The surface covered by the binder was a largely helical patch of a CdiI immunity protein domain-containing protein from Eubacteriales, with nonpolar side chains at its center, acidic ones around them and a short loop at one edge. The binder was a nanobody of 121 residues, numbered here sequentially rather than by an antibody scheme. All structures and changes in binding were computed, and none was observed experimentally.

Target sequence: MDESVQVKSIFNDFYVLFNANKGVLALYDKYKDSNLFMALIGNLDLAVESDANMIMKETYAFYKRYADRELSDEDWDAAVEDFKRINNAWDNQWCKEHMLELLGILEAQEKERKSKQVA

Starting nanobody: EVQLVESGGGLVQPGGSLRLSCAASGRDFYVYYYGWFRQAPGKGRELVASIRVKSGRTYYPDSVEGRFTISRDNAKRMVYLQMNSLRAEDTAVYYCAALGRVPGEPPRMYWGQGTQVTVSS

The predicted pose of the binder on its target:
Amino acid sequence: MDESVQVKSIFNDFYVLFNANKGVLALYDKYKDSNLFMALIGNLDLAVESDANMIMKETYAFYKRYADRELSDEDWDAAVEDFKRINNAWDNQWCKEHMLELLGILEAQEKERKSKQVA
Amino acid sequence: EVQLVESGGGLVQPGGSLRLSCAASGRDFYVYYYGWFRQAPGKGRELVASIRVKSGRTYYPDSVEGRFTISRDNAKRMVYLQMNSLRAEDTAVYYCAALGRVPGEPPRMYWGQGTQVTVSS
Repeated sequence: MDESVQVKSIFNDFYVLFNANKGVLALYDKYKDSNLFMALIGNLDLAVESDANMIMKETYAFYKRYADRELSDEDWDAAVEDFKRINNAWDNQWCKEHMLELLGILEAQEKERKSKQVA
Repeated sequence: EVQLVESGGGLVQPGGSLRLSCAASGRDFYVYYYGWFRQAPGKGRELVASIRVKSGRTYYPDSVEGRFTISRDNAKRMVYLQMNSLRAEDTAVYYCAALGRVPGEPPRMYWGQGTQVTVSS
């Protein structure tokens, strides 16, 4: 719940400031503890060259497809294929780095879920 | 190992000007943005100027637009903040910041220790 709300908030705030050509650094104190946010503002120069709006829509849609639910082995196979497809289609380091953070968030959610099942 | 050191703060009367300097030193790192932040006592830290290194594009919030100017000298690894038409509400500690990456590490923000600016009649 809190992770999904933070991911949505990060994408929304970043999208608004980036498209208005405003200072995305103003978001630093709000999101500095998020590796996802740091990946978004790190390599940002590459985002301008790669149609950042379309990439962000696709990578957020990827997160939403798999977030906040139990994932079967088939769901994980699909997530890995989507991850590969998105990164290959854009071939962009900015995309790859924040996609890695999104996948890491999904993996952490699954590890937490499995840990509670065993315990 | 990456260090930022500010200078140029001080006491100035309303309407006056100051120029802050920030020297980046230590290990080489790739910088995406330089910024100046300020923090008044009991207030949150706020961005007052940034410059995107690759494009040179600058940003200022409405509170300082037209009065503050960020600039840089890449060869000297220096960043500057020219502050004109200063007001009492500009009184704060000013921090230089760099968003950058050391090769092989994730991006992070590097901060100076701050320099005091006091605007008082």

In the starting design, the binder's CDR2 faced the target's Asn21–Gly23 loop and its acidic Asp45 and Glu49. CDR1, CDR3 and the framework covered the target's Leu25, Tyr28, Ile41 and Gly42. Every substitution was made in the binder, and each variant was built on and compared with the incumbent, the best design up to that point.

## Variant 1: CDR2 and CDR3

Tyr59Val/Leu99Ser appeared to impair predicted binding severely. Tyr59 had rested on the target's Lys22 and Gly23, and Leu99 on its Leu25 and Ile41. Both substitutions removed surface that could be buried, but the variant could not be placed reliably on the target, and their effects were inseparable.

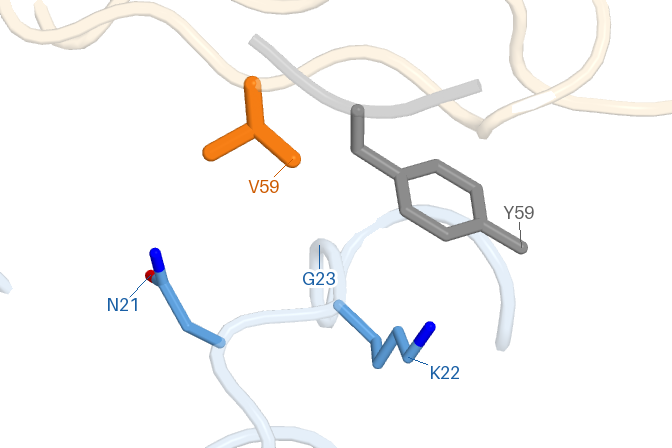
Tyr59Val beside the target's Asn21, Lys22 and Gly23, with the old side chain gray, the new one orange and target residues blue. Here and below, any dashes link polar atoms that lie close in one sampled model; the discussion ignores those that don't recur across predictions.

## Variant 2: position 52

Arg52Thr left the binder's predicted hold about as it was. In CDR2, a salt bridge to the target's Asp45 gave way to a glancing contact, while the binder's Arg57 settled against the target's Val48. The bridge thus seemed dispensable, and the starting design remained the incumbent.

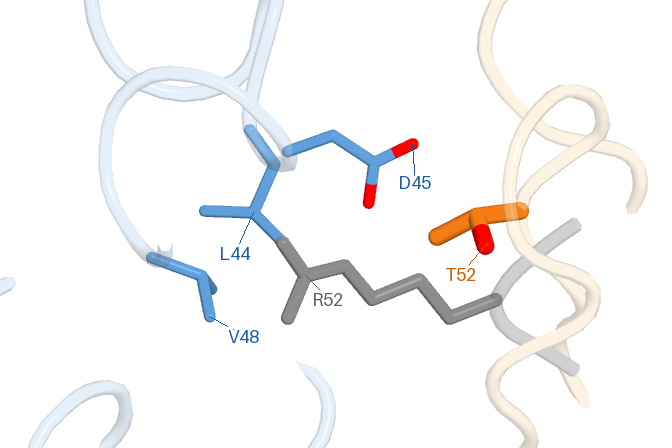
Arg52Thr with the target's Leu44, Asp45 and Val48.

## Variant 3: positions 52 and 107

The model suggested that Arg52Thr/Pro107Leu enhanced recognition of the target, and the pair was carried forward. Thr52 now hydrogen-bonded to the target's Asp45, as did the binder's Ser55. In CDR3, Pro107 had touched the target's Gly42, whereas Leu107 reached its Met38, a suitably nonpolar partner. Since Arg52Thr alone had been neutral, the gain probably required Leu107, by itself or together with the threonine.

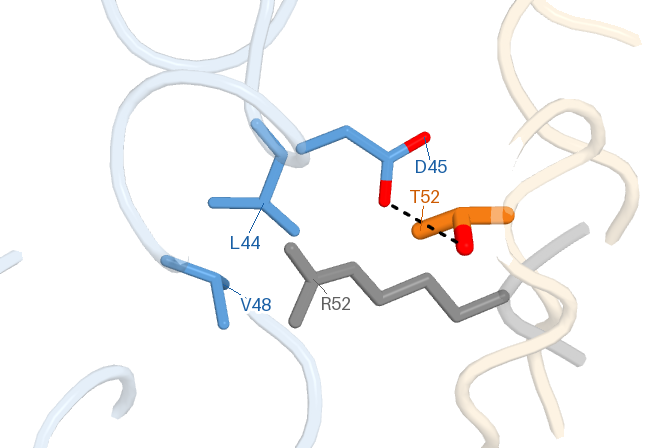
Arg52Thr with the target's Leu44, Asp45 and Val48.

## Variant 4: all three CDRs

Following Asp28Tyr/Thr52Arg/Val53Gly/Gly100Ala, predicted binding was reduced. Arg52 recovered its salt bridge to the target's Asp45, which Gly53 only grazed, and positions 28 and 100 made no lasting contact. The binder's Leu47, Arg57 and Tyr59 each lost a contact, suggesting a small shift in seating that could not be traced to one substitution.

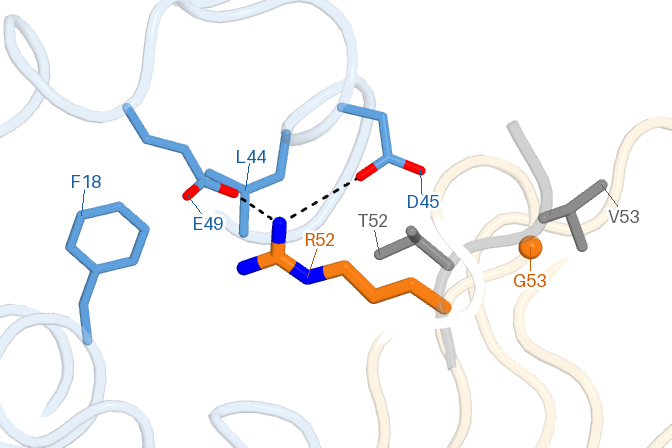
Thr52Arg and Val53Gly near the target's Phe18, Leu44, Asp45 and Glu49.

## Variant 5: position 107

Leu107Asn made for an essentially unchanged binder in the predictions, and leucine stayed. Asparagine kept the contact with the target's Met38 and added a hydrogen bond to its backbone, although the binder's Asp62 and Glu65 lost salt bridges to the target's Lys22. Position 107 apparently did not need a nonpolar side chain.

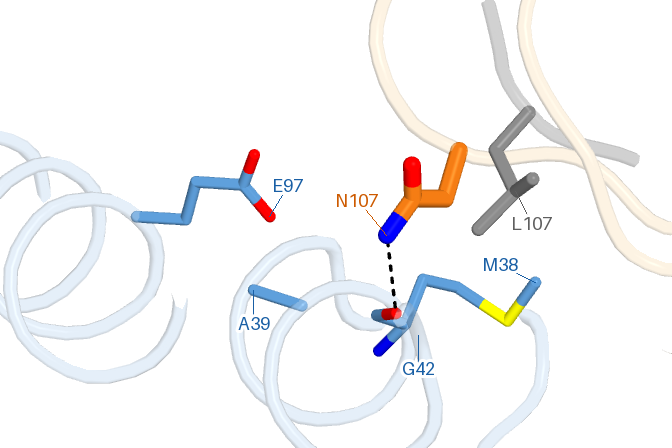
Leu107Asn with the target's Met38, Gly42 and Glu97.

## Variant 6: position 29

Phe29Asp appeared to improve predicted binding and joined the incumbent. Neither side chain at this CDR1 position touched the target consistently, so direct contacts did not explain the result. The binder's Tyr33 gained a hydrogen bond to the backbone of the target's Ile41, perhaps reflecting an adjustment of CDR1.

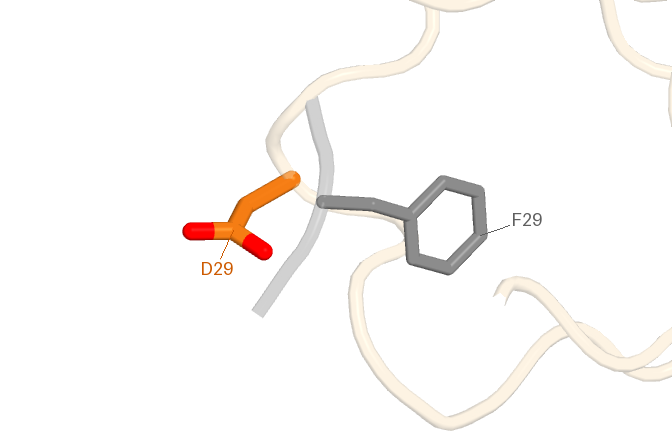
Phe29Asp, with the old binder laid onto the new pose and no target residue near enough to be drawn.

## Variant 7: CDR2 and position 107

Ser50Tyr/Ser55Asn/Tyr59Asn/Leu107Lys left the predicted hold far looser. Tyr50 pressed against the target's Gly23, Leu25 and Leu44, Asn55 hydrogen-bonded to its Glu49, and Lys107 paired with its Glu97. However, Tyr59 had spanned the target's loop and Leu44, and Asn59 offered only polar bonds and a small footprint on the loop. The new contacts may not have repaid the loss of the ring, or Tyr50 may have crowded the interface.

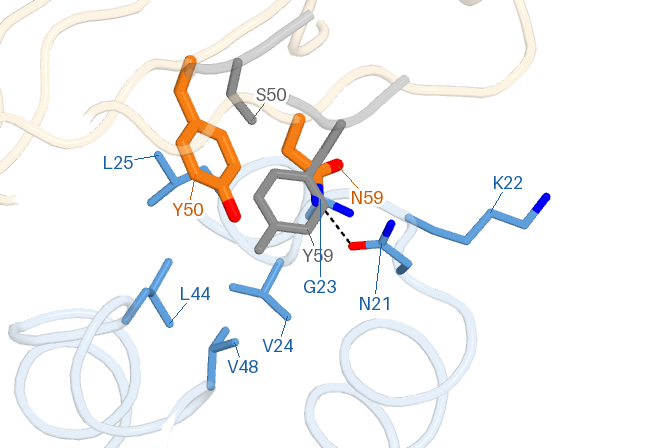
Tyr59Asn and Ser50Tyr beside the target's Asn21–Leu25 stretch, Leu44 and Val48.

## Variant 8: position 33

The model suggested that Tyr33Asp enhanced recognition, and it was retained. In CDR1, Tyr33 had lain against the target's Leu25 and Leu44 and hydrogen-bonded to its backbone, while Asp33 merely brushed the two leucines. The contacts did not account for the gain. Possibly the bulky ring had kept neighboring residues from seating well.

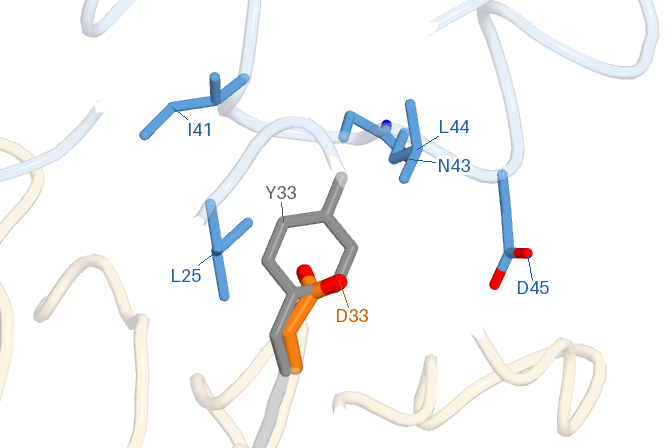
Tyr33Asp with the target's Leu25, Ile41, Leu44 and Asp45.

## Variant 9: four CDR2 positions

Following Lys54Glu/Ser55Trp/Arg57Ser/Tyr59Thr, predicted binding was greatly reduced, and no dependable complex emerged. The binder's Lys54, Ser55 and Arg57 had all bonded to the target's Asp45, and Tyr59 had covered the adjoining loop. Removing two positive charges and adding a negative one opposite an acidic patch was plausibly costly, as was losing the ring.

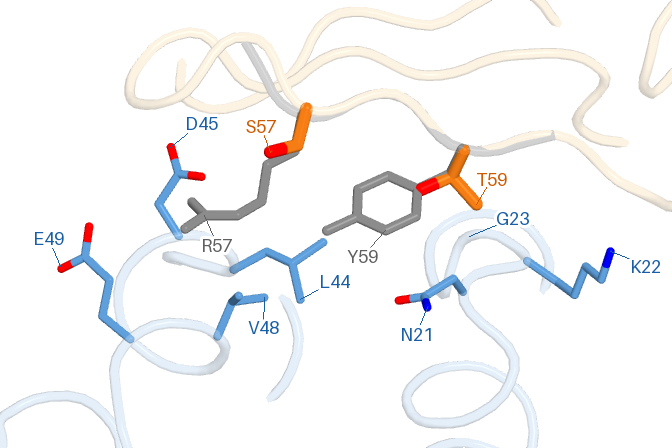
Tyr59Thr and Arg57Ser, with the variant laid onto the earlier pose beside the target's Asn21–Gly23 loop, Asp45 and Val48.

## Variant 10: across the binding face

Asp33Gly/Ser55Tyr/Tyr59Asp/Leu99Arg made for a worse predicted binder. Tyr55 hydrogen-bonded to the target's Glu49, and Arg99 traded nonpolar contact with its Ile41 for backbone hydrogen bonds. Gly33 fell out of contact, Asp59 no longer reached the target's Leu44, and the binder's Arg57 lost its bridge to Asp45. Again, new polar bonds did not seem to offset the losses.

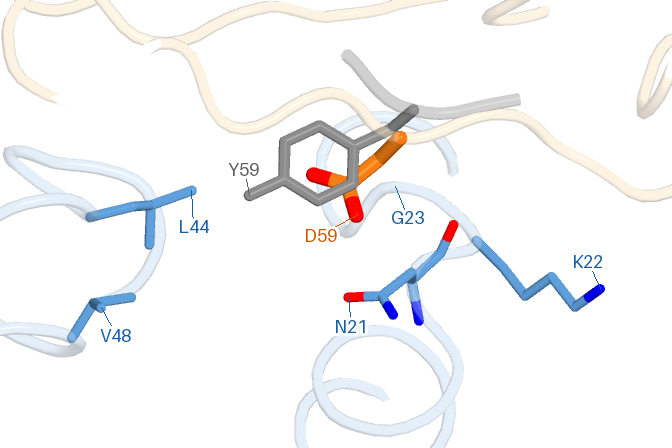
Tyr59Asp with the target's Asn21, Gly23 and Leu44.

## Variant 11: position 57

Arg57Thr appeared to impair predicted binding. Arginine had served twice, forming a salt bridge with the target's Asp45 and lying against its Val48, and threonine did neither. This single substitution suggested that the site rewarded a long, positively charged side chain.

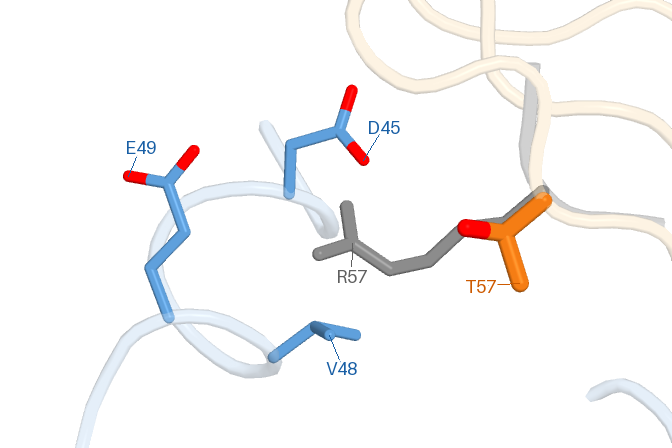
Arg57Thr with the target's Asp45, Val48 and Glu49.

## Variant 12: positions 28 and 52

Asp28Tyr/Thr52Arg left the predicted hold much as it was and was not adopted. The binder's Tyr28 stayed clear of the target. Arg52 bridged to the target's Asp45, but the binder's Ser55 and Arg57 lost their bonds to that residue, as though the three competed for it. The result also hinted that the loss in variant 4 involved Val53Gly or Gly100Ala, although the background had since changed.

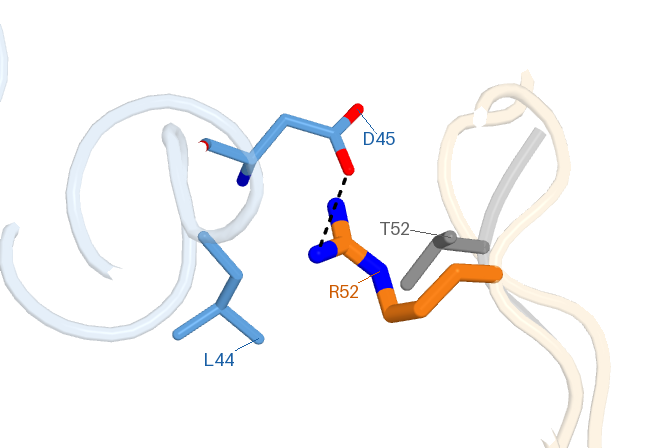
Thr52Arg with the target's Leu44 and Asp45.

## Variant 13: positions 50 and 59

The model suggested that Ser50Ile/Tyr59Asn strongly hindered recognition. Ile50 made fuller contact with the target's Leu25 than serine had. Asn59, however, only skimmed the target's Gly23, giving up the tyrosine's contacts with Asn21 and Leu44, which was the likelier source of the loss.

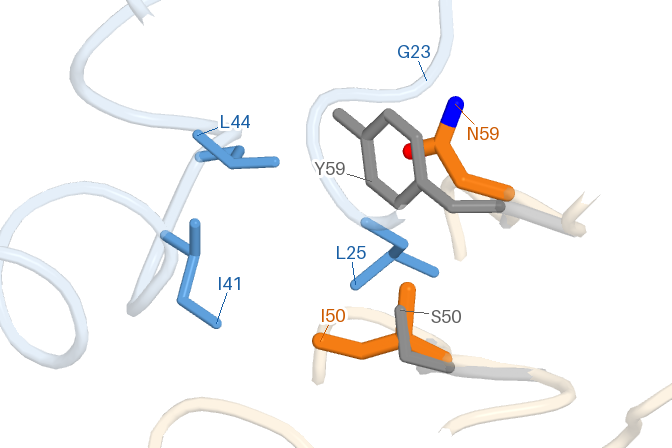
Tyr59Asn and Ser50Ile near the target's Gly23, Leu25 and Leu44, with the old binder laid onto the new pose.

## Variant 14: positions 50 and 59 again

Following Ser50Thr/Tyr59Val, predicted binding was sharply reduced. Thr50 met the target's Leu25, and Val59 stayed on the target's loop but fell short of its Leu44. The binder's Thr52 and Arg57 also lost their bonds to the target's Asp45, suggesting that the disturbance spread along CDR2.

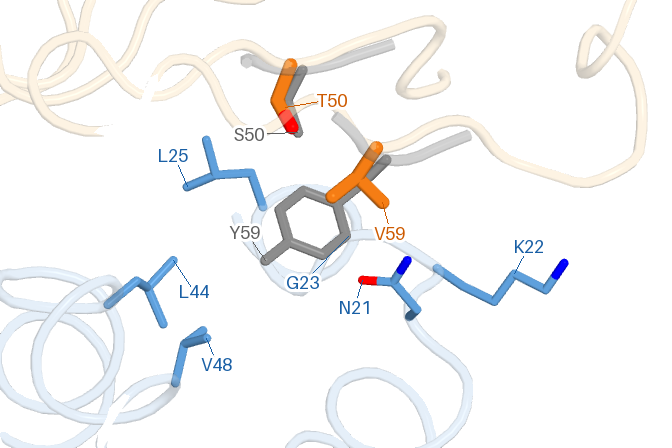
Tyr59Val and Ser50Thr beside the target's Asn21–Gly23 loop, Leu25 and Leu44.

## Variant 15: position 59

Tyr59Ile made for a far worse predicted binder. Isoleucine touched the target's Lys22 and Gly23 but missed its Asn21 and Leu44. This variant isolated position 59 and indicated that hydrophobicity alone was insufficient. A long, flat ring probably suited the backbone exposed at glycine while also reaching the leucine.

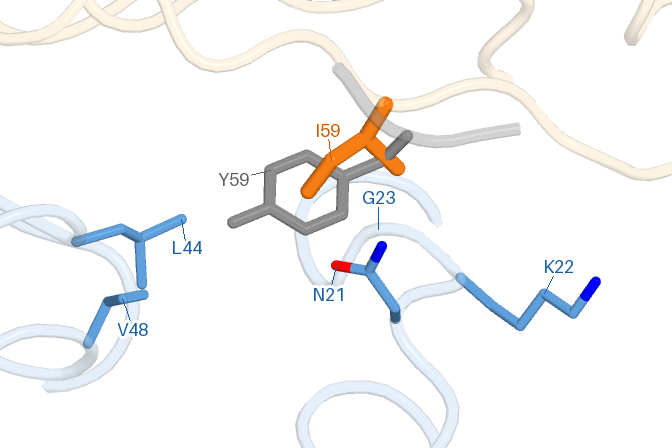
Tyr59Ile with the target's Asn21–Gly23 loop and Leu44.

## Variant 16: CDR2 with position 107

Ser55Asp/Arg57Leu/Tyr59His/Leu107Ile appeared to impair predicted binding severely, and its placement on the target was uncertain. It put a carboxylate where Ser55 had bonded to the target's Asp45, removed Arg57's countercharge, shrank the ring at 59 and reshaped the residue facing the target's Met38. Charge repulsion may have contributed, but histidine and isoleucine could not be judged separately.

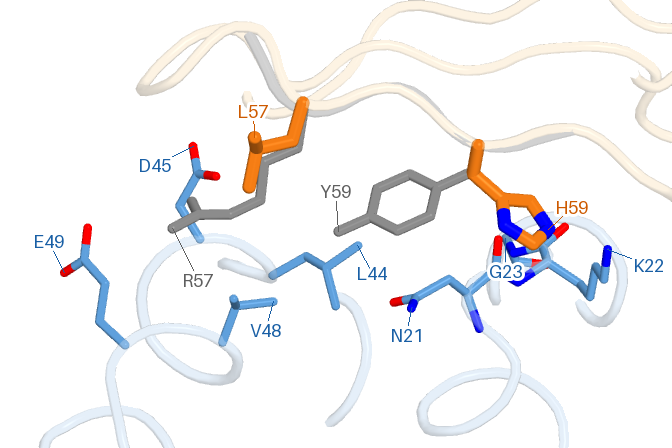
Tyr59His and Arg57Leu, with the variant laid onto the earlier pose beside the target's Gly23, Leu44, Asp45 and Val48.

## Variant 17: positions 31, 53, 55 and 102

Val31Ala/Val53Ala/Ser55Lys/Val102Pro left the predicted hold tighter, and all four were carried forward. Lys55 gave up serine's side-chain hydrogen bond to the target's Asp45 but kept the backbone one, and it formed a salt bridge to the target's Glu49, as did the binder's Arg57. Position 53 still only grazed Asp45, and 31 and 102 remained out of contact. Better charge complementarity was a reasonable explanation, though no variant tested the lysine alone.

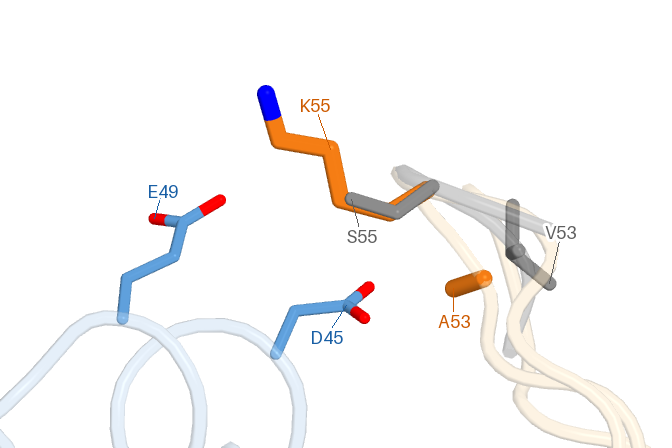
Ser55Lys and Val53Ala with the target's Asp45 and Glu49.

## Variant 18: positions 28, 33, 52 and 107

The model suggested that Asp28Tyr/Asp33Tyr/Thr52Arg/Leu107Pro greatly hindered recognition. Tyr33 returned to the target's Leu25 and Leu44, Arg52 bridged to its Asp45 and Glu49, Pro107 kept leucine's partners, and position 28 stayed out of contact. Meanwhile, the binder's Phe37 and Leu47 each lost a contact, and Lys54 lost its backbone bond to Asp45. The outcome was consistent with undoing the gains of variants 3 and 8.

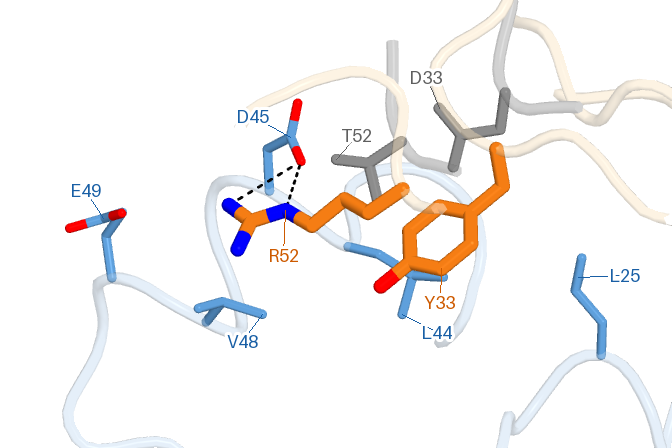
Thr52Arg and Asp33Tyr with the target's Leu25, Leu44, Asp45 and Glu49.

## What the target favored

The best design was variant 17, which carried Phe29Asp/Val31Ala/Tyr33Asp/Arg52Thr/Val53Ala/Ser55Lys/Val102Pro/Pro107Leu. It was predicted to bind far better than the start, with a confidently modelled interface.

Final nanobody: EVQLVESGGGLVQPGGSLRLSCAASGRDDYAYDYGWFRQAPGKGRELVASITAKKGRTYYPDSVEGRFTISRDNAKRMVYLQMNSLRAEDTAVYYCAALGRPPGEPLRMYWGQGTQVTVSS

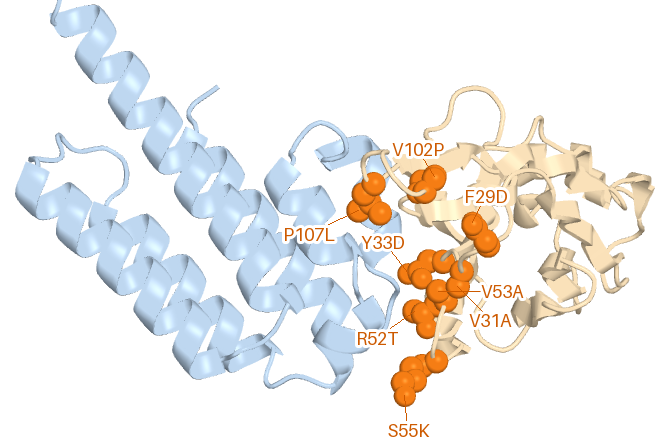
The final complex, with the target pale blue, the binder pale orange and the side chains that differ from the start as orange spheres.

The predictions favored, above all, tyrosine at binder position 59, spanning the target's Asn21, Gly23 and Leu44. Every variant that replaced it fared worse. They also favored a basic CDR2 opposite the target's Asp45 and Glu49, with arginine at 57 and, less certainly, lysine at 55. At 52, threonine sufficed and arginine offered no evident advantage.

Nonpolar contacts completed the modelled interface: the binder's Phe37 and Leu47 covered the target's Leu25, Leu99 met its Ile41, and Met109 and Trp111 flanked its Tyr28. Leucine or asparagine served at 107, against the target's Met38. At the rim, the binder's Arg45 paired with the target's Asp29, and the binder's Asp62 and Glu65 with the target's Lys22. Apart from 107, these positions were not varied singly. In CDR1, aspartate was preferred to the original aromatic residues at 29 and 33, for reasons the contacts left unclear.

The predictions argued against shortening residues 57 or 59 and against restoring tyrosine at 33. Acidic residues at 54 or 55 and larger ones at 50 also seemed best avoided, although they appeared only in variants that had lost Tyr59 as well.